The target was a putative pre-16S rRNA nuclease from Actinomycetota.

Target sequence: MVRALGVDLGSRRIGIAVSSGSVASPADTIERSGDPALDHRRLFALVAEWEADLLVIGMPYSLDGSNGPAAELIATEVEVLRATTPVPIEIYDERLTTVTAHRLLRDGGVKGRSRRQVVDKVAAAVLLQAWLDSRTPDSPNE

Starting nanobody, numbered sequentially rather than by an antibody scheme: DVQLQASGGGSVQAGGSLRLSCVASQNISTFIVLGWYRQVPGSQRERVALIANDSTSYAGSVEGRFTISRDNAKNSIYLQMNNLKPEDSAVYYCRAGSSEDYWGQGTQVTVSS

The predicted pose of the binder on its target:
């Protein structure tokens, strides 16, 4: 059974979700250390812990499909990850999910470190679940 | 029921090349992950190379020397192995994975010094 890790590359935290069959679940959060290489080693430790076969990384494209400043930073980080990753990386377009809405709710109402960690994990789970749903050939229509 | 048939192994001198092939009994485009693994007797099976869509990864010990590829029209997965070393000697298994995993029967690679 293929296992994927969903990754939400946030500016302060990296949100992590894990797949089990066709279901994504929130799993972990990595606090940004200021050193991306250390953050990536921590991410790759989770890949080993969960025995993941691939990473699914959300990309926050602008609505017109262009890269804004946030998407450019993430694209740069993804290129570093591609060079060092122990498993393949797939990019998932966040415009196809409600991840942006969850992030906005986080900024507008969620307080405290543990609540912010929950929101980050949920964002990762939303993108991973959307990716899992897109891989099922017999998925029902909306 | 998917069947995978691996071939292309053999004996080669160090520094040589081999190309492994794996033919699936059905369309490989339906799988999330395609890969090659290897195993020496008494050890765990290890990942050598994985492919998901257009993204690939390699074990550090083979990076720069091995290349995984696929041909969907031929339902085939390949492993090009260059600059082979004695430590590359193993049985090589192909994998096609989705909700279930399918494995080839293995093909022996032997690299002599």
């Amino acid at each position: 059974m293929v296992r994927a890790l969903g990754v939400d590359l946030g500016s302060r935290r990296i949100g992590i979700a894990v797949s089990s069959g066709s279901v994504a679940s929130p799993a972990d959060t990595i606090e940004r250390s200021g050193d991306p290489a250390l953050d990536h080693r921590r991410l790759f430790a989770l890949v080993a812990e969960w025995e993941a076969d691939l990473l699914v990384i959300g990309m926050p494209y602008s609505l017109d499909g262009s890269n804004g400043p946030a998407a450019e930073l993430i694209a740069t980080e993804v290129e570093v990850l591609r060079a060092t990753t122990p498993v393949p990386i797939e990019i998932y377009d966040e415009r196809l999910t409600t991840v942006t809405a969850h992030r906005l709710l986080r900024d507008g109402g969620v307080k405290g470190r543990s609540r912010r960690q929950v929101v980050d994990k949920v964002a990762a789970a939303v993108l991973l679940q959307a990716w899992l749903d897109s891989r099922t050939p017999d998925s029902p229509n909306e | 029921d998917v069947q995978l048939q691996a071939s292309g192994g053999g004996s080669v001198q160090a520094g040589g090349s081999l190309r492994l092939s794996c033919v699936a009994s059905q369309n490989i485009s339906t799988f999330i992950v395609l890969g090659w693994y290897r195993q020496v007797p008494g050890s765990q099976r290890e990942r050598v190379a994985l492919i998901a869509n257009d993204s690939t990864s390699y074990a550090g010990s083979v990076e720069g020397r091995f290349t995984i590829s696929r041909d969907n029209a031929k339902n085939s997965i390949y492993l090009q192995m260059n600059n082979l070393k004695p430590e590359d000697s193993a049985v090589y298994y192909c994998r096609a994975g989705s909700s279930e995993d399918y494995w080839g029967q293995g093909t022996q690679v032997t690299v002599s010094s």

All structures and binding outcomes here were computed, not measured.

The first variant was T30I/S57L. Binder T30 in CDR1 had no steady contact, while S57 in CDR2 hydrogen-bonded to the backbone of target P86 and rested against V87 and P88. The pair was predicted to impair binding severely, leaving no reliable pose. Leucine may have been too bulky so near the target backbone, though the swaps were not separated.

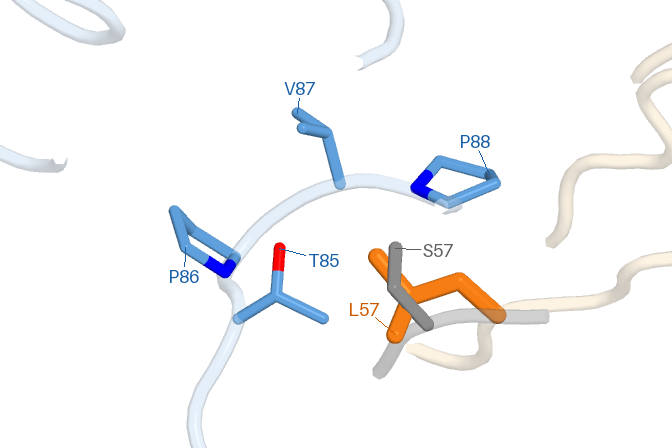
S57L beside target T85, P86, V87 and P88, with the old side chain gray, the new one orange and the target blue. Dashes in these pictures mark polar contacts in a single prediction; the description keeps to bonds found in a majority of the models.

A52Y/S57F replaced the same serine along with binder A52, which also lay against target P88. Predicted binding fell sharply, and the complex could not be modelled with confidence. Two aromatic rings probably overcrowded a patch that small residues had fitted.

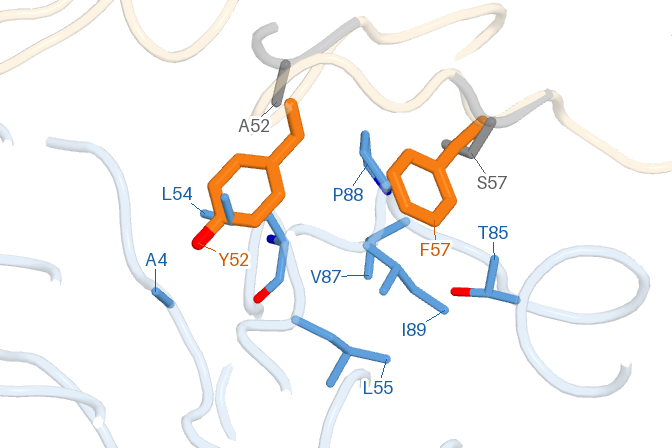
A52Y/S57F laid onto the earlier pose, near target L54, V87, P88 and I89.

G97L added a side chain to a CDR3 glycine that only grazed target V2. This alone was predicted to impair binding greatly. No dependable pose emerged, perhaps because the loop needed glycine's flexibility or had no room for leucine.

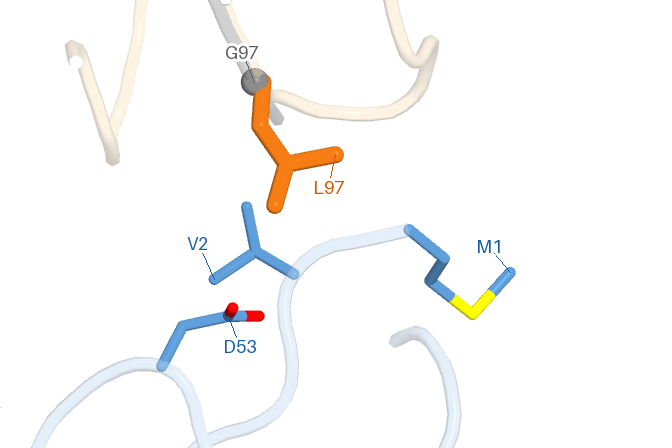
G97L laid onto the earlier pose, with target M1, V2 and D53.

V33I/S99F changed binder V33 in CDR1, which sat against target V2, and S99 in CDR3, which brushed target M1. Modelled binding was much poorer, with no clear placement of the nanobody. Either enlargement could have been responsible.

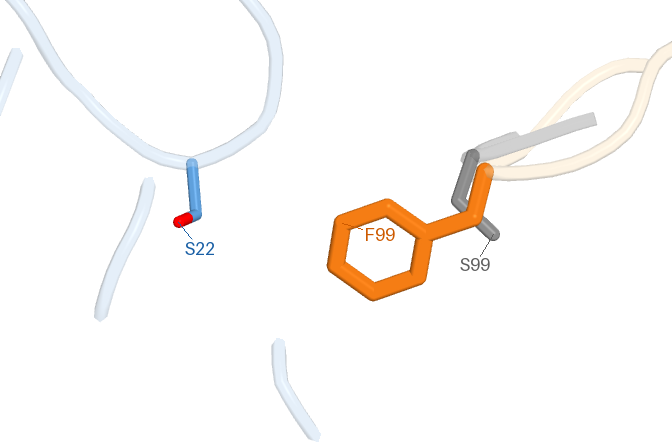
S99F laid onto the earlier pose, with target S22.

L50S/S55R/R95L/D101S spanned two loops. In CDR2, L50 and S55 touched target P88, and S55 hydrogen-bonded to the I89 backbone. In CDR3, R95 formed a salt bridge with target D53, and D101 lay against target M1 and bonded to its backbone. The set was predicted to impair binding heavily and gave no credible complex. Several contacts were at stake at once, so no single swap could be blamed.

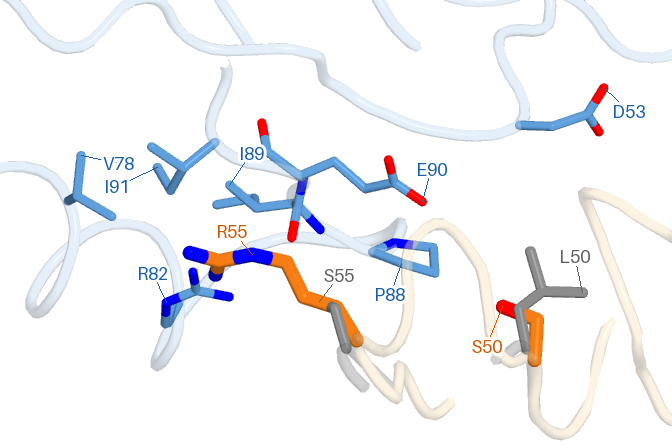
S55R and L50S laid onto the earlier pose, near target D53, R82, P88, I89 and E90.

In T30R/N53R/D54E/S99N, binder T30 and D54 had lacked steady partners, N53 in CDR2 had hydrogen-bonded to target E90, and S99 had just reached target M1. This variant was predicted to improve binding and replaced the start as the best design so far. R53 made a salt bridge and a backbone hydrogen bond with target E90, and R30 paired with target D138. N99 hydrogen-bonded to target R135 and D138, while E54 had no steady contact. Placing arginines opposite acidic residues plausibly helped, but the gain belonged to all four swaps together.

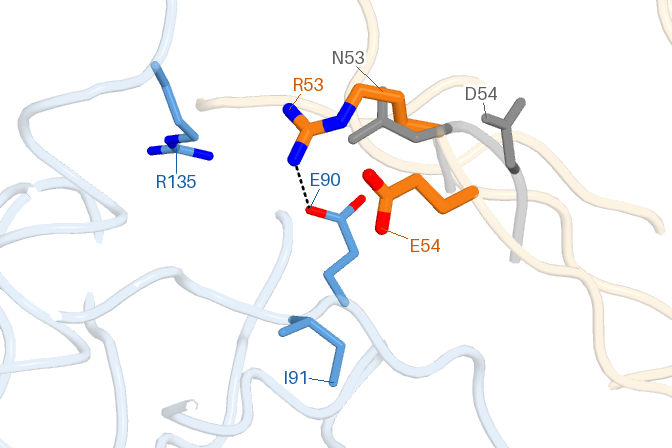
N53R and D54E with target E90, I91 and R135.

On that background, S98T altered a CDR3 serine that shared a backbone-to-backbone hydrogen bond with target V2 and also bonded to D138. It was predicted to impair binding and was dropped. T98 kept the V2 bond but lost the one to D138, while binder R30 gained contact with target P137. The extra methyl group may have turned the hydroxyl away from its partner.

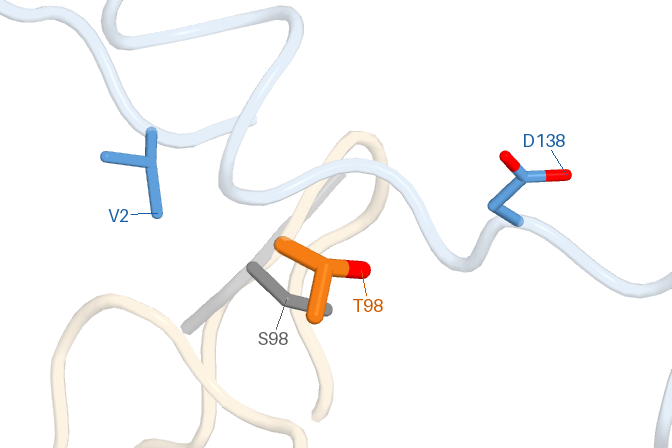
S98T with target V2 and D138.

R95E reversed the charge of the binder residue paired with target D53. Predicted binding dropped steeply, and no trustworthy pose remained. The likely cause was repulsion between two carboxylates where a salt bridge had been.

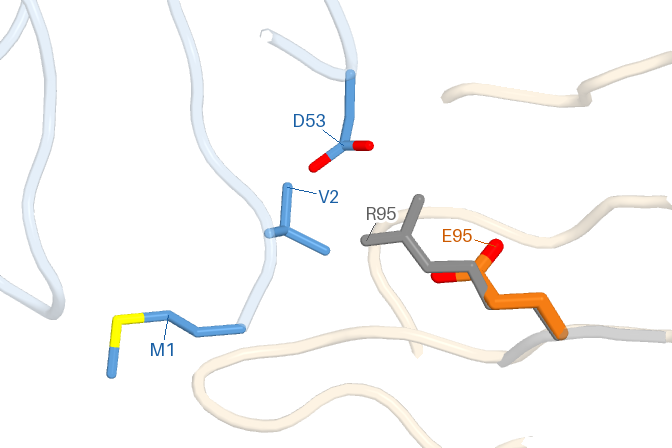
R95E laid onto the earlier pose, with target M1, V2 and D53.

D101L replaced the binder aspartate that touched target M1 and hydrogen-bonded to its backbone. The swap was predicted to impair binding badly, leaving the docking uncertain. A leucine side chain cannot accept a hydrogen bond, which suggested that this polar hold on the target's N-terminus mattered.

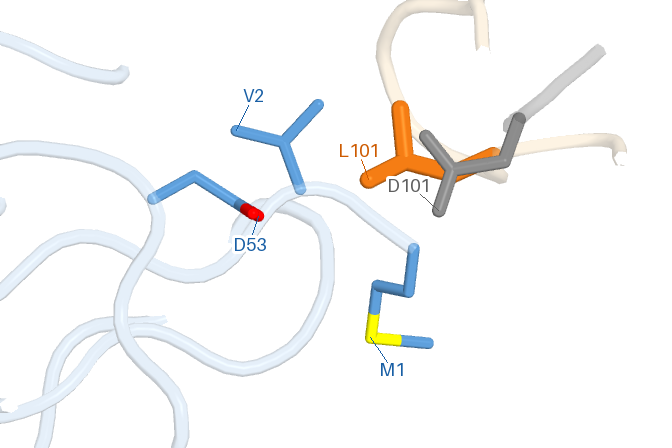
D101L with target M1, V2 and D53.

N99R exchanged the binder asparagine that bonded to target R135 and D138. Binding was computed to be far weaker, without a convincing pose. Arginine might have suited D138, but its length and the nearby positive charge of R135 probably counted against it.

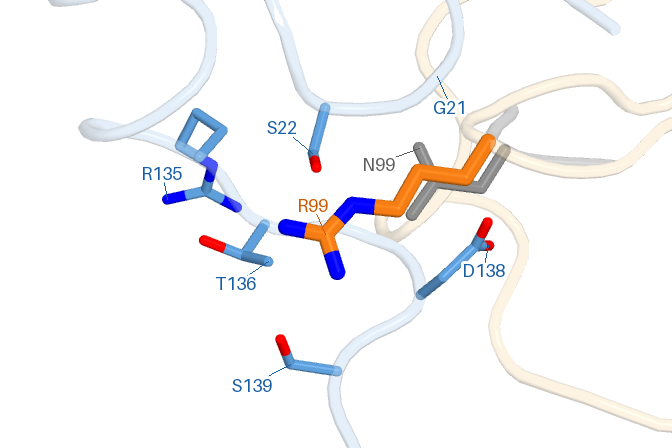
N99R near target S22, R135, T136 and D138.

R53L swapped out the binder arginine that held target E90 through a salt bridge and a backbone hydrogen bond. It was predicted to impair binding strongly, and no settled complex formed in the model. A hydrocarbon side chain was presumably a poor partner for glutamate.

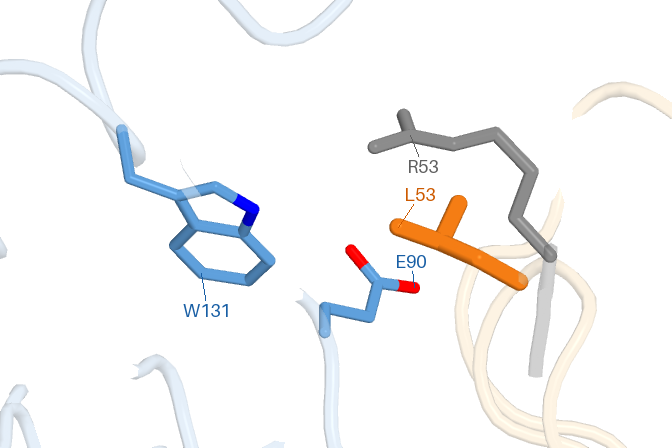
R53L laid onto the earlier pose, with target E90 and W131.

S57G removed the binder side chain that bonded to target P86 and touched V87 and P88. Predicted binding improved, making this the best design so far. G57 only skimmed target residues T85 to P88, while binder S55 gained packing against target I89 and R53 lost its backbone bond to E90. Glycine may have let CDR2 settle more comfortably, which would also fit the poor results of variants carrying larger residues here.

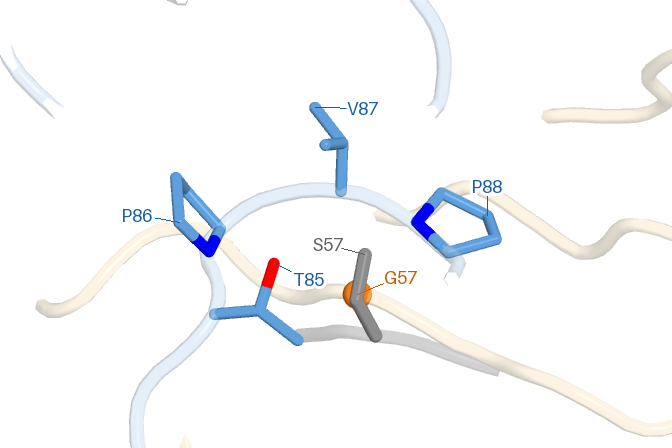
S57G with target T85, P86, V87 and P88.

I32W/V33M/L50W/G57T enlarged four binder residues. I32 in CDR1 had nestled against target V2, L54 and W131, V33 against V2, and L50 against D53 and P88, with G57 lightly touching the T85 to P88 loop. The combination was predicted to impair binding drastically and yielded no reliable pose. The added bulk probably exceeded the available space, although the offending position was unclear.

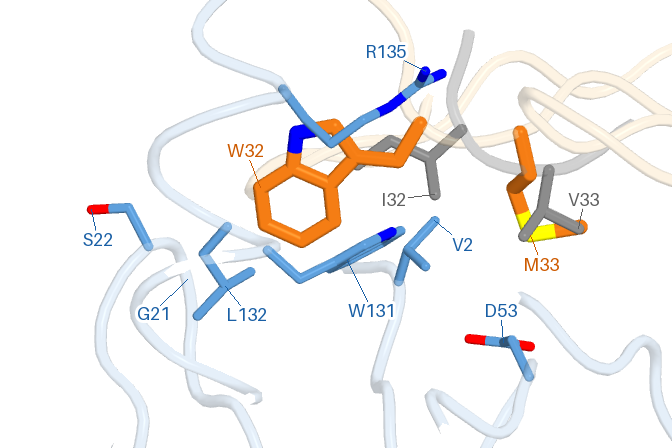
I32W and V33M near target V2, D53, W131 and R135.

R53N/G57A restored the original asparagine in place of the arginine paired with target E90, and added a methyl group to the glycine beside target P86. Modelled binding was far worse, with the nanobody's position unresolved. Losing the salt bridge, losing glycine's close fit, or both could have explained it.

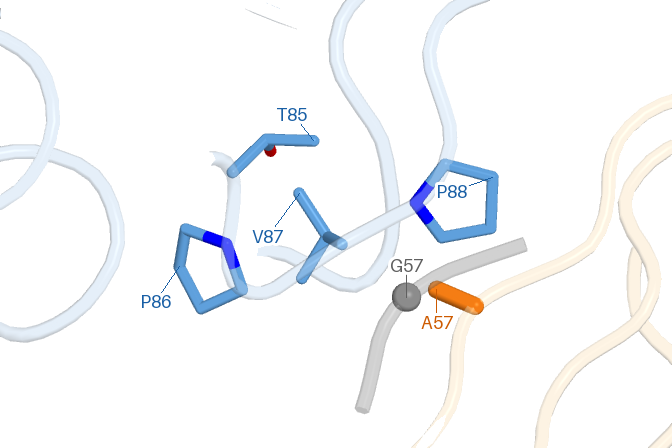
G57A with target T85, P86, V87 and P88.

R53E put an acid in place of the binder arginine that lay against target E90 and paired with its charge. A large loss of binding was predicted, and no pose was convincing. Repulsion from E90 was the likely reason. Together with the leucine and asparagine variants, this pointed to a preference for positive charge here.

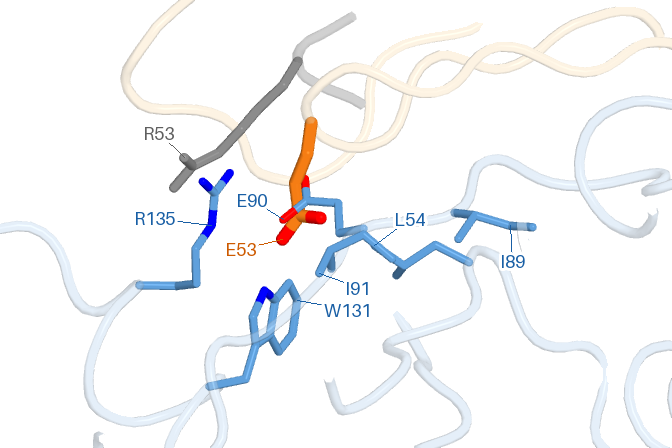
R53E laid onto the earlier pose, near target E90, W131 and R135.

A52S added a hydroxyl to the binder alanine that now touched target P88 and E90. It was predicted to improve binding and was carried forward. S52 kept both contacts and gained a hydrogen bond to E90, while binder V33 picked up target L54. Serine apparently supplied a donor while staying small enough to fit, as the earlier tyrosine may not have.

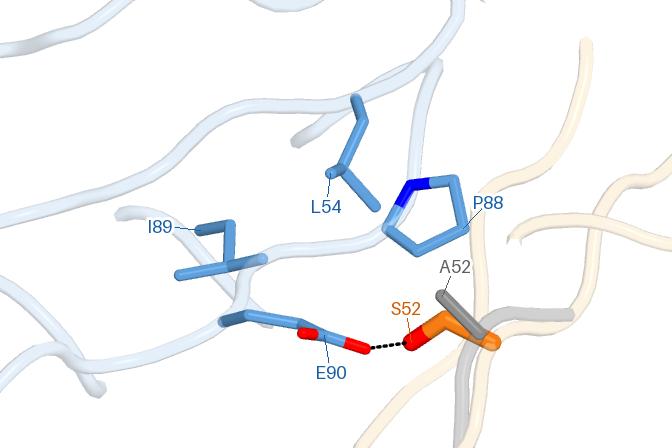
A52S with target L54, P88, I89 and E90.

S55G/S98D changed two binder serines: S55 hydrogen-bonded to the backbone of target I89, and S98 paired backbone to backbone with target V2. The variant was predicted to improve binding, and both swaps were kept. G55 made only glancing contact with target R82 and P88 to E90, and D98 preserved the V2 bond. Binder L50 gained contact with target V87, and R53 regained its backbone bond to E90, though it came close to the like charge of target R135. Binder R30 lost its salt bridge with D138. These mixed changes did not clearly explain the gain, although a second glycine may have eased the fit of CDR2.

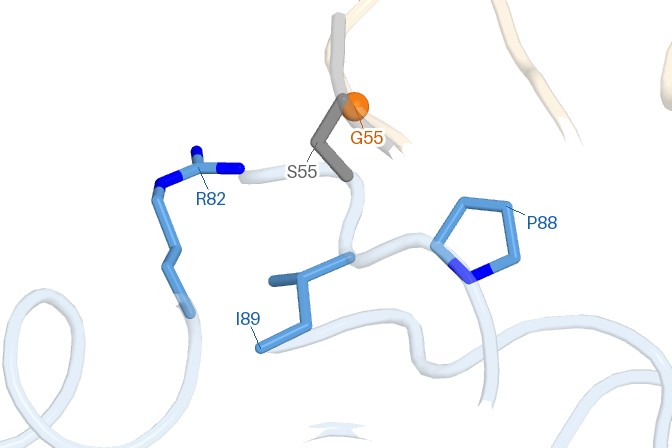
S55G with target R82, P88 and I89.

That variant was the best overall. It carried T30R/A52S/N53R/D54E/S55G/S57G/S98D/S99N, had a confidently modelled interface, and was predicted to bind far better than the start.

Final sequence: DVQLQASGGGSVQAGGSLRLSCVASQNISRFIVLGWYRQVPGSQRERVALISREGTGYAGSVEGRFTISRDNAKNSIYLQMNNLKPEDSAVYYCRAGDNEDYWGQGTQVTVSS

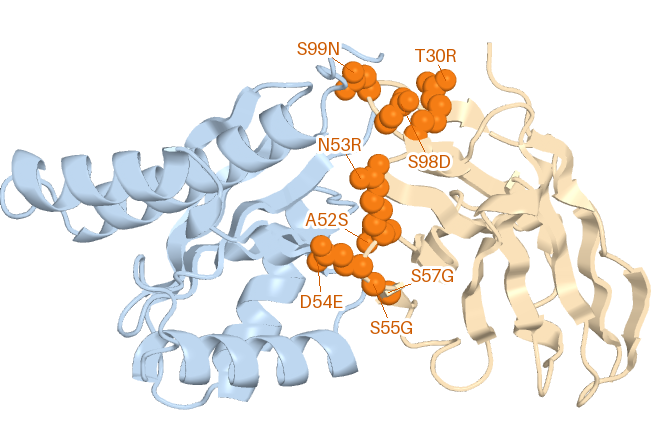
The whole final complex, with the target pale blue, the binder pale orange and the side chains that differ from the start as orange spheres.

For this target, the predictions favored a binder with modest aliphatic side chains surrounded by well-matched polar ones. Binder I32 and V33 covered the hydrophobic patch of target V2, L54 and W131, and L50 lay over target D53, V87 and P88. Binder R95 and framework R47 both paired with target D53. The target's N-terminus was held by the binder's D101 carboxylate and the backbone of residue 98.

Along target P86 to I91, the predictions favored a compact CDR2: glycine at 57, serine at 52 as a donor to target E90, and arginine at 53, although its salt bridge was no longer evident in the final model. Binder E54 ended up hydrogen-bonding to target R82, E90 and I91, but like R30, G55 and D98 it was never tested alone. The predictions argued against acids at binder 53 or 95, leucine at 53, 97 or 101, threonine at 98 and arginine at 99. Every variant that introduced an aromatic ring also fared much worse, though always alongside other swaps.